The target is a 2Fe-2S ferredoxin from Micrococcales, or possibly one domain of it: MPTVRFTTPQGDVKEIGASDGENLMKIAVQNGLPGIEGECGGEMNCATCHVYITEPWKSRMRSASVDENDLLEFDDKVCADSRLGCQVKVTAALDGMDVAIP

The starting design is a 78-residue minibinder: SRLLRMLLDLRRMIREAQREPDPERRHQAFKRAHKRYIEVVREVRRQIDRVSPEERRLFEEAGRAFWIHRRARRAARQ

Structure prediction before any mutation:
Amino acid sequence: MPTVRFTTPQGDVKEIGASDGENLMKIAVQNGLPGIEGECGGEMNCATCHVYITEPWKSRMRSASVDENDLLEFDDKVCADSRLGCQVKVTAALDGMDVAIP
Amino acid sequence: SRLLRMLLDLRRMIREAQREPDPERRHQAFKRAHKRYIEVVREVRRQIDRVSPEERRLFEEAGRAFWIHRRARRAARQ
Repeated sequence: MPTVRFTTPQGDVKEIGASDGENLMKIAVQNGLPGIEGECGGEMNCATCHVYITEPWKSRMRSASVDENDLLEFDDKVCADSRLGCQVKVTAALDGMDVAIP
Repeated sequence: SRLLRMLLDLRRMIREAQREPDPERRHQAFKRAHKRYIEVVREVRRQIDRVSPEERRLFEEAGRAFWIHRRARRAARQ
């Protein structure tokens, strides 16, 4: 079972186990992590599931789509490591992935 | 209701942004409206099943407006 290491806005680290292929945003919301919301349910009209994912994990996942990047541009906290959590599937290849909540 | 008032204010902001003729000022106006949209998203989530059909329609209208803007901006920058 892949695990994800979330760093909350307060700096706390939470390790959470996920089913293979599970949506990253759902994992965070189901476990009550502060600072991440998934109101759009993956519709990509909001950036409430904004997270930072750095290397080596960033290169192990599909690049953000043009639509995802366009939406992220509305967020003042956007950076090169920005992703929308609702667009990330946690797989075995991402076991141990570090995810920071902005 | 509070949500309806928020949605009507948001629609006004979007309409004003749509009327801005300068592409960069228009984009900045849409960015400001989008910050308000995030507050609306949070309120819709808080209300869940209590969102009226009119409120849902306005919420969906706002989402479409942001999507249309992003597509138009991308096309213009190519």

The binder's second and third helices face a largely acidic site. The target's helical residues there are Val66, Asp67, Asp70, Leu71, Glu73 and Phe74, and its loops supply Glu37, Glu39, Cys40, Met44 through Thr48, and Asp76.

Every structure and outcome here is computed, and none is measured. Each round alters the parent sequence, meaning the best design up to that point.

## Round 1: I38E, V41H, R45N

On the binder's second helix, Ile38 rests against the target's Cys46 and Thr48, Val41 meets its Glu39 and Cys46, and Arg45 forms a salt bridge with its Glu39. Do I38E, V41H and R45N leave predicted binding better or worse?

Worse. No reliable pose emerges, so the new contacts are unknown, and this round alone cannot separate the changes.

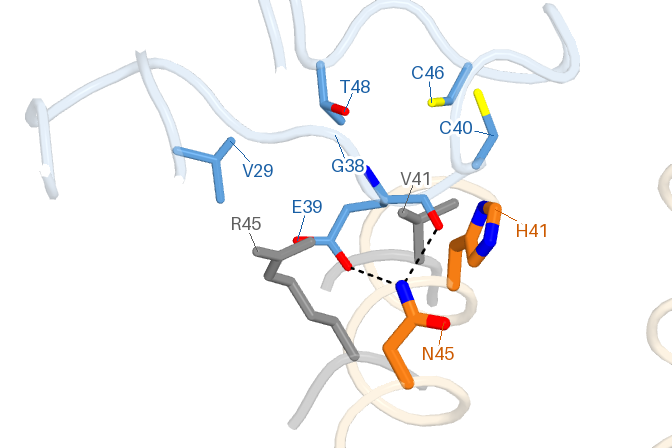
V41H and R45N near the target's Glu39 and Cys46, with old side chains gray, new ones orange and target residues blue. Dashes in these pictures mark polar contacts in a single prediction; only those that persist from model to model count as bonds in the text.

## Round 2: I38E

Here only the binder's Ile38, beside the target's Cys46 and Thr48, is replaced. Does I38E cost us any predicted binding?

Yes, binding is lost, and the pose is again uncertain. A carboxylate probably suits this spot poorly, since it removes a hydrophobic contact and brings negative charge to an acidic surface. This change could be enough to explain round 1.

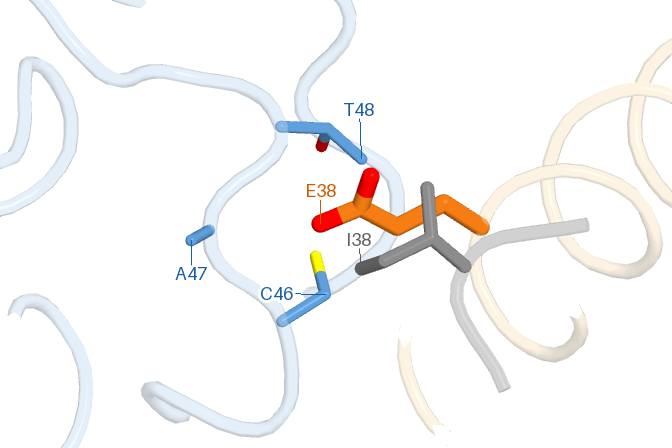
I38E beside the target's Cys46, Ala47 and Thr48.

## Round 3: G63V, R73Q, R74I

On the binder's third helix, Gly63 grazes the target's Asn45 and Arg73 grazes its Glu73. The binder's Arg74 lies against the target's Val66 and pairs with its Asp67 and Asp70. Will G63V, R73Q and R74I let the binder engage more strongly?

No, far less strongly in the prediction, with no dependable pose. Losing Arg74's salt bridges is a plausible cause, though the changes arrive together.

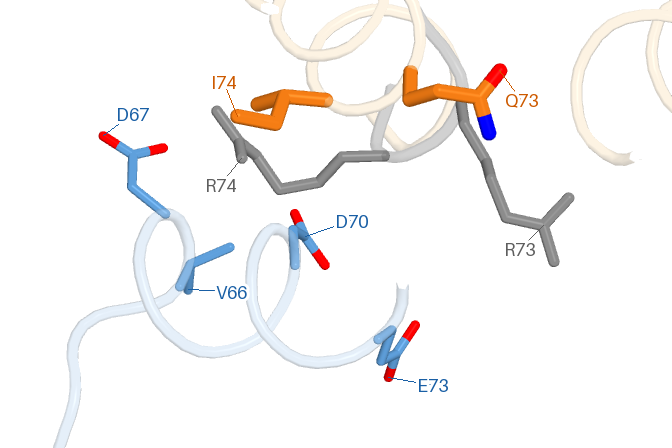
R74I and R73Q with the target's Val66, Asp67, Asp70 and Glu73.

## Round 4: H34S, R74H, R77Y

The binder's His34 hydrogen-bonds to the backbone of the target's Asn45 and touches its Phe74. The binder's Arg74 pairs with the target's Asp67 and Asp70, and Arg77 with the target's Glu73. Is binding better or worse with H34S, R74H and R77Y?

It is predicted to be much worse, and the binder cannot be placed with confidence. Serine is short, and neither histidine nor tyrosine supplies arginine's steady charge, so any of the changes might contribute.

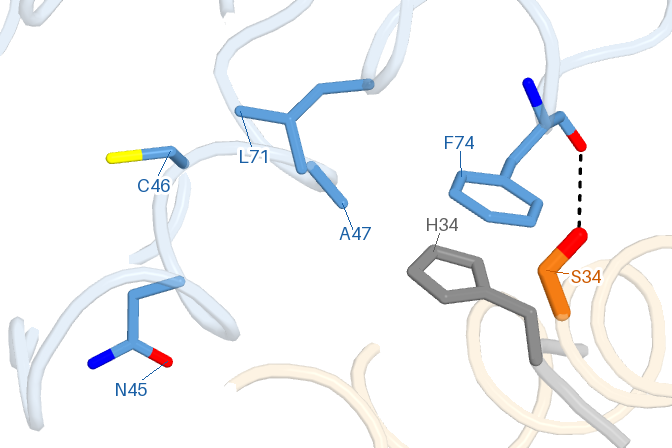
H34S near the target's Asn45, Cys46 and Phe74.

## Round 5: V41R

The binder's Val41 sits against the target's Glu39 and Cys46. Does V41R cost anything?

No, predicted binding holds about level. Arg41 hydrogen-bonds to the backbone of the target's Glu39, while the binder's Tyr37 loses touch with the target's Cys46. Gain and loss may cancel, and the parent sequence keeps valine.

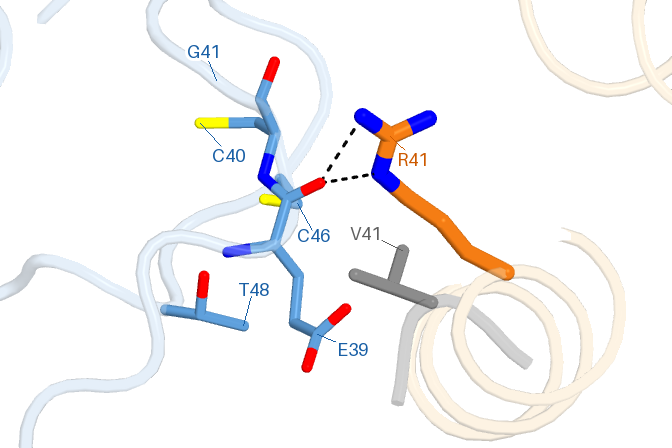
V41R beside the target's Glu39, Cys40 and Cys46.

## Round 6: H34Q

The binder's His34 links the target's Asn45 backbone with its Phe74. Will H34Q, made alone, strengthen the interaction?

No, it is predicted to weaken it, leaving no trustworthy pose. Glutamine can also donate a hydrogen bond, so histidine's advantage may be its flat ring, which can hold that bond while lying against a phenylalanine.

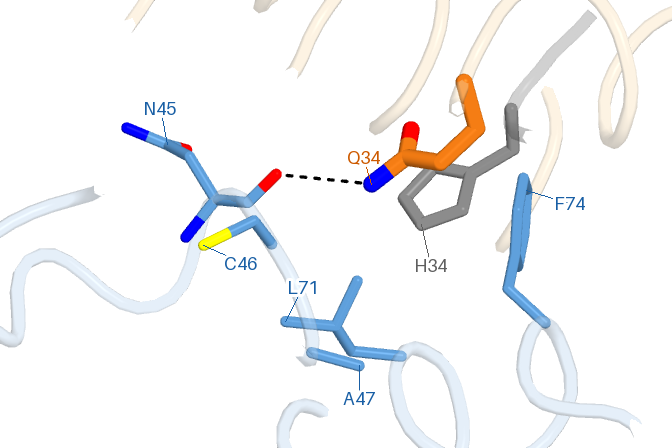
H34Q near the target's Asn45, Leu71 and Phe74.

## Round 7: H34L, Y37L, R73N

The binder's His34 contacts the target's Asn45 and Phe74, Tyr37 leans on the target's Cys46, and Arg73 brushes the target's Glu73. With H34L, Y37L and R73N in place, how does the predicted hold on the target compare with that of the parent sequence?

It is far worse, as modelled, with the pose unresolved. Leucine's side chain cannot supply histidine's hydrogen bond, although the other changes may share responsibility.

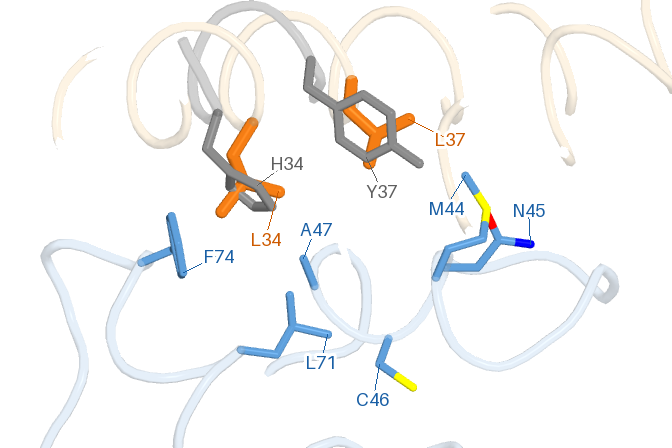
H34L and Y37L with the target's Met44, Asn45, Cys46 and Phe74.

## Round 8: R70L

On the third helix, the binder's Arg70 hydrogen-bonds to the backbone of the target's Met44 and lies against its Asp70, Leu71 and Phe74. Does R70L cost us binding?

No, it gains predicted binding and enters the parent sequence. Leu70 gives up the hydrogen bond but keeps the packing. The binder's Phe30 now reaches the target's Phe74, and Trp67 reaches the target's Met44 and Asp67. A compact hydrophobic side chain probably suits this patch and lets its neighbours settle in.

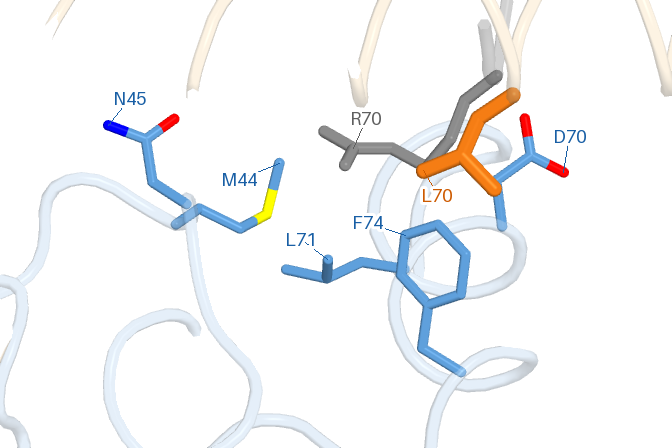
R70L among the target's Met44, Asp70, Leu71 and Phe74.

## Round 9: H27F, V41R, L70R

The binder's His27 touches the target's Phe74, Val41 its Glu39, and Leu70 its Asp70, Leu71 and Phe74. Will H27F, V41R and L70R give a stronger hold?

No, the computed hold is weaker. Phe27 touches the target's Glu73 and Phe74, Arg41 stays against the target's Glu39, and Arg70 recovers its backbone hydrogen bond. However, the binder's Phe66 leaves the target's Phe74, and Trp67 leaves the target's Met44 and Asp67. Given round 8, the return of Arg70 is the likeliest cause.

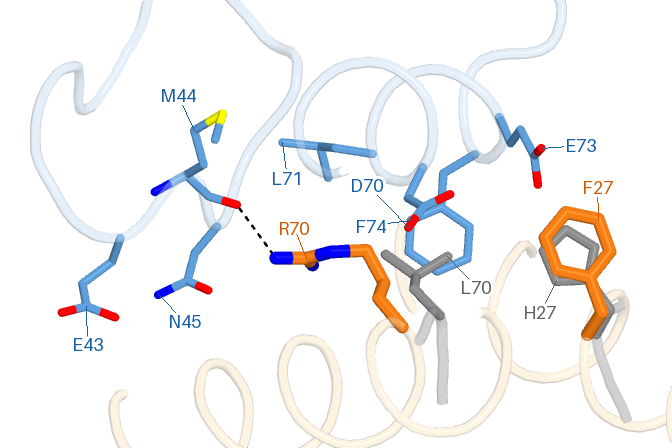
L70R and H27F with the target's Met44, Leu71, Glu73 and Phe74.

## Round 10: R74G

The binder's Arg74 lies along the target's Val66 and forms salt bridges with its Asp67 and Asp70. Is the binder better or worse with R74G?

Worse, by prediction. Gly74 only skims the target's Asp70. The binder's Arg77 picks up a salt bridge to that aspartate, but apparently cannot make up for the missing side chain. Glycine may also loosen the helix.

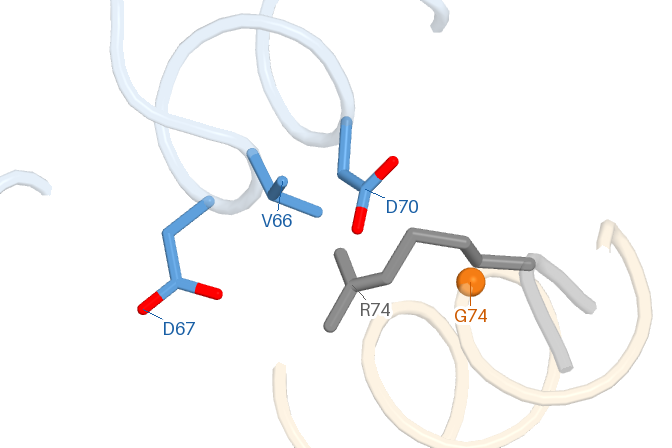
R74G opposite the target's Val66, Asp67 and Asp70.

## Round 11: K31E

In the parent sequence, the binder's Lys31 rests on the target's Phe74 and pairs with its Asp76. Does K31E cost any binding?

Yes, predicted binding falls. Glu31 still touches the target's Phe74, but the salt bridge disappears, as does the one from the binder's Lys35 to the same aspartate. Repulsion between like charges is the likely reason.

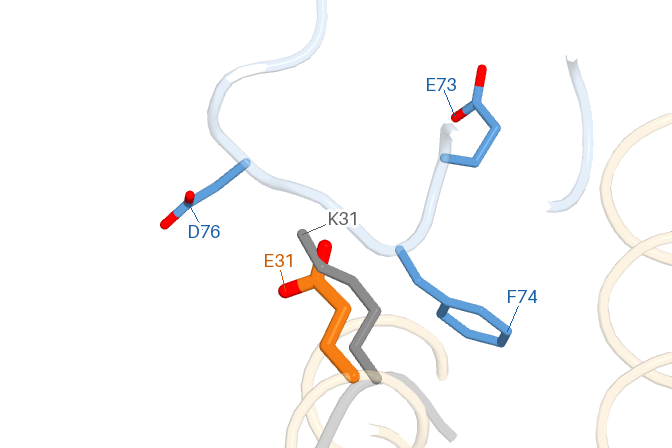
K31E near the target's Glu73, Phe74 and Asp76.

## Round 12: K31L, H34Q, W67N

The binder's Lys31 contacts the target's Phe74 and Asp76, and His34 its Asn45, Cys46 and Phe74. The binder's Trp67 covers the target's Met44, Asp67 and Leu71 and hydrogen-bonds to its Asn45. Will K31L, H34Q and W67N tighten binding?

No, binding is expected to be far weaker, and no credible pose is found. H34Q was unfavorable alone, and losing a charge and a broad aromatic surface probably adds to the damage.

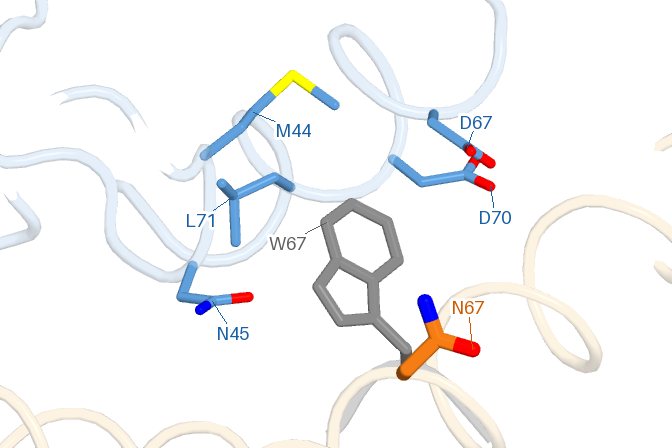
W67N, laid onto the earlier design's pose, with the target's Met44, Asn45, Asp67 and Leu71.

## Round 13: R45N, G63E, R71Y

The binder's Arg45 pairs with the target's Glu39, and Arg71 with the target's Asp67, while Gly63 has no lasting contact. Do R45N, G63E and R71Y leave binding better or worse?

Better, in the prediction, and all three join the parent sequence. The binder's Asn45 hydrogen-bonds to the target's Glu39, including its backbone, and Glu63 meets the target's Asn45. Tyr71 only brushes the target's Asp67, and the binder's Phe30 slips off the target's Phe74. Short polar links may suit the loop, but no single change can claim the gain.

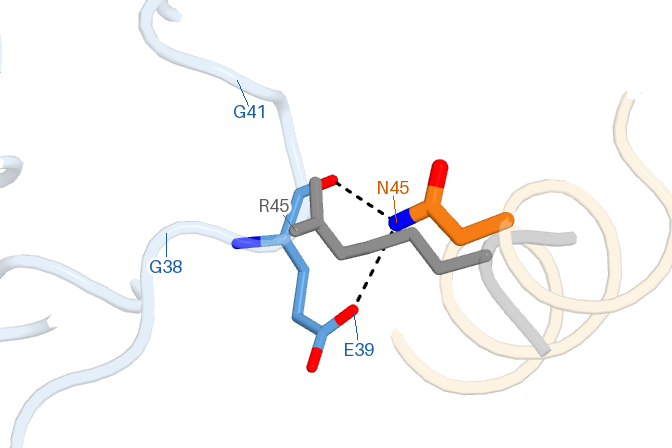
R45N beside the target's Gly38, Glu39 and Gly41.

## Round 14: F30I, R42Y, R73K

The binder's Phe30 lightly touches the target's Phe74. Its Arg42 pairs with the target's Glu37 and lies against Glu39, and its Arg73 pairs with the target's Glu73. Do F30I, R42Y and R73K cost us anything?

Yes, a great deal of predicted binding, along with any confidence in the pose. Removing the charge at binder position 42 could matter, but the effects cannot be separated.

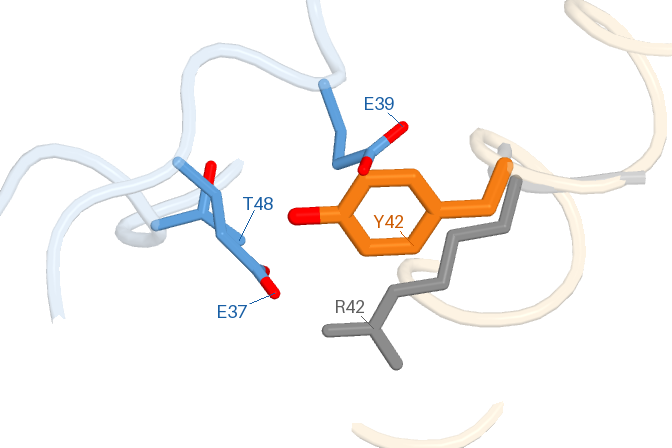
R42Y, laid onto the earlier design's pose, with the target's Glu37, Glu39 and Thr48.

## Round 15: R74Y

The binder's Arg74 still spans the target's Val66, Asp67 and Asp70. Will R74Y let it engage more strongly?

No, the modelled binding is much weaker. Tyr74 keeps the contact with the target's Val66 but forms no salt bridges. The binder's His34, Tyr37 and Glu63 also lose their links to the target's Asn45, suggesting that the arginine helps seat the whole interface.

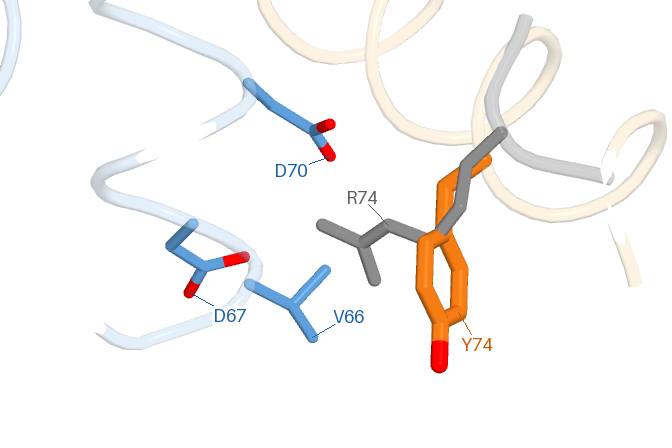
R74Y opposite the target's Val66, Asp67 and Asp70.

## Round 16: K35L, R74K, R77L

The binder's Lys35 pairs with the target's Asp76, Arg74 with its Asp67 and Asp70, and Arg77 with its Asp70 and Glu73. Is binding better or worse after K35L, R74K and R77L?

It is computed to be far worse. Neither leucine holds a stable contact, and Lys74, despite its charge, only rests on the target's Val66. Arginine's forked tip may be what reaches both aspartates, though the loss belongs to the changes as a group.

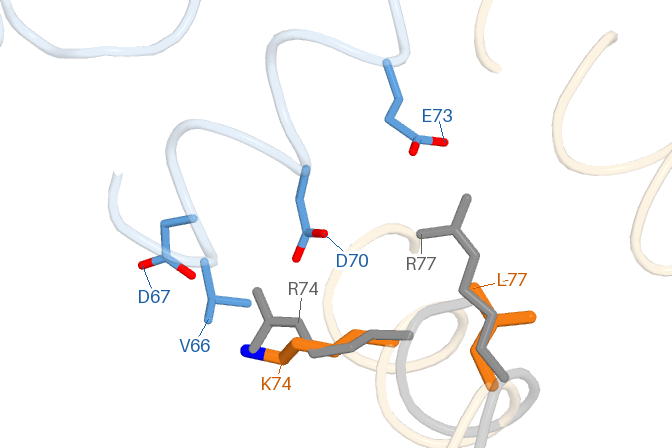
R74K and R77L with the target's Val66, Asp67, Asp70 and Glu73.

## Round 17: H27F

The binder's His27, on the second helix, touches the target's Phe74. Does H27F by itself cost any binding?

No, predicted binding improves, and the change is kept. Phe27 lies against the target's Glu73 and Phe74. The binder's Phe30 returns to that phenylalanine and Arg42 gains a salt bridge to the target's Glu39, while Val41 and Glu63 lose contact with the target's Cys40 and Asn45, respectively. The more hydrophobic ring probably covers Phe74 better, a benefit that the accompanying changes may have masked in round 9.

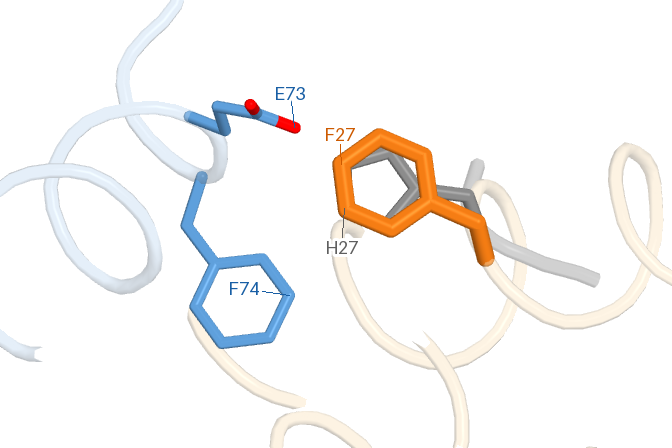
H27F beside the target's Glu73 and Phe74.

## Round 18: F27Y, F30W, K31M

The binder's Phe27, Phe30 and Lys31 all touch the target's Phe74. Phe27 also meets the target's Glu73, and Lys31 pairs with the target's Asp76. Will F27Y, F30W and K31M strengthen binding?

No, they are predicted to weaken it greatly, and the pose becomes unreliable. Larger rings may crowd the site, and methionine cannot form a salt bridge, but neither explanation is tested alone.

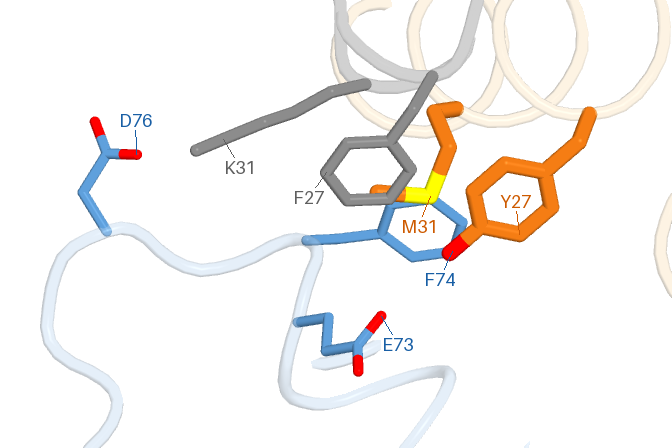
K31M and F27Y with the target's Glu73, Phe74 and Asp76.

## What the predictions favor

The best design comes from round 17 and carries H27F, R45N, G63E, R70L and R71Y. It is predicted to bind far better than the starting design, with a confidently modelled interface.

Its sequence is: SRLLRMLLDLRRMIREAQREPDPERRFQAFKRAHKRYIEVVREVNRQIDRVSPEERRLFEEAERAFWIHLYARRAARQ

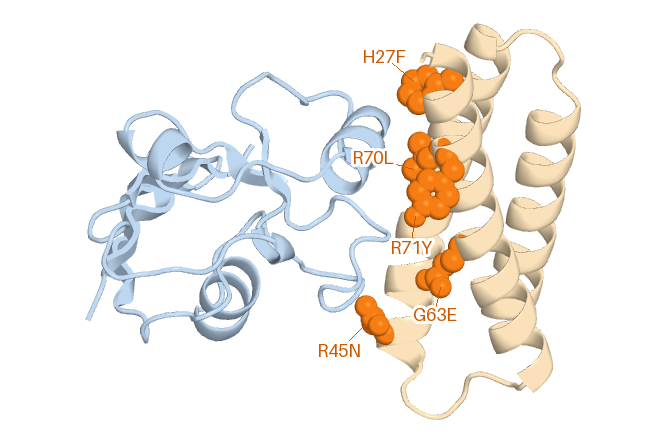
The final complex, with the target pale blue, the binder pale orange and side chains that differ from the start as orange spheres.

The predictions favor a hydrophobic cluster around the target's Phe74, built from the binder's Phe27, Phe30, Phe66 and Leu70, with Trp67 covering the target's nearby Met44 and Leu71. Single changes support phenylalanine over histidine at binder position 27 and leucine over arginine at 70.

Against the target's loops, they favor the binder's His34 for its ring and backbone hydrogen bond, and the hydrophobic Ile38 beside the target's Thr48. Binder position 41 accepts valine or arginine. Asparagine at binder position 45 fits the target's Glu39, though its benefit is seen only alongside other changes.

Around this center, the target's acids call for positive partners. The clearest cases are the binder's Arg74, facing the target's Asp67 and Asp70, and Lys31, facing its Asp76. The binder's Lys35, Arg42, Arg73 and Arg77 add salt bridges that are never tested singly. The predictions argue against glutamate at binder positions 31 or 38, against replacing His34 and, above all, against giving up Arg74.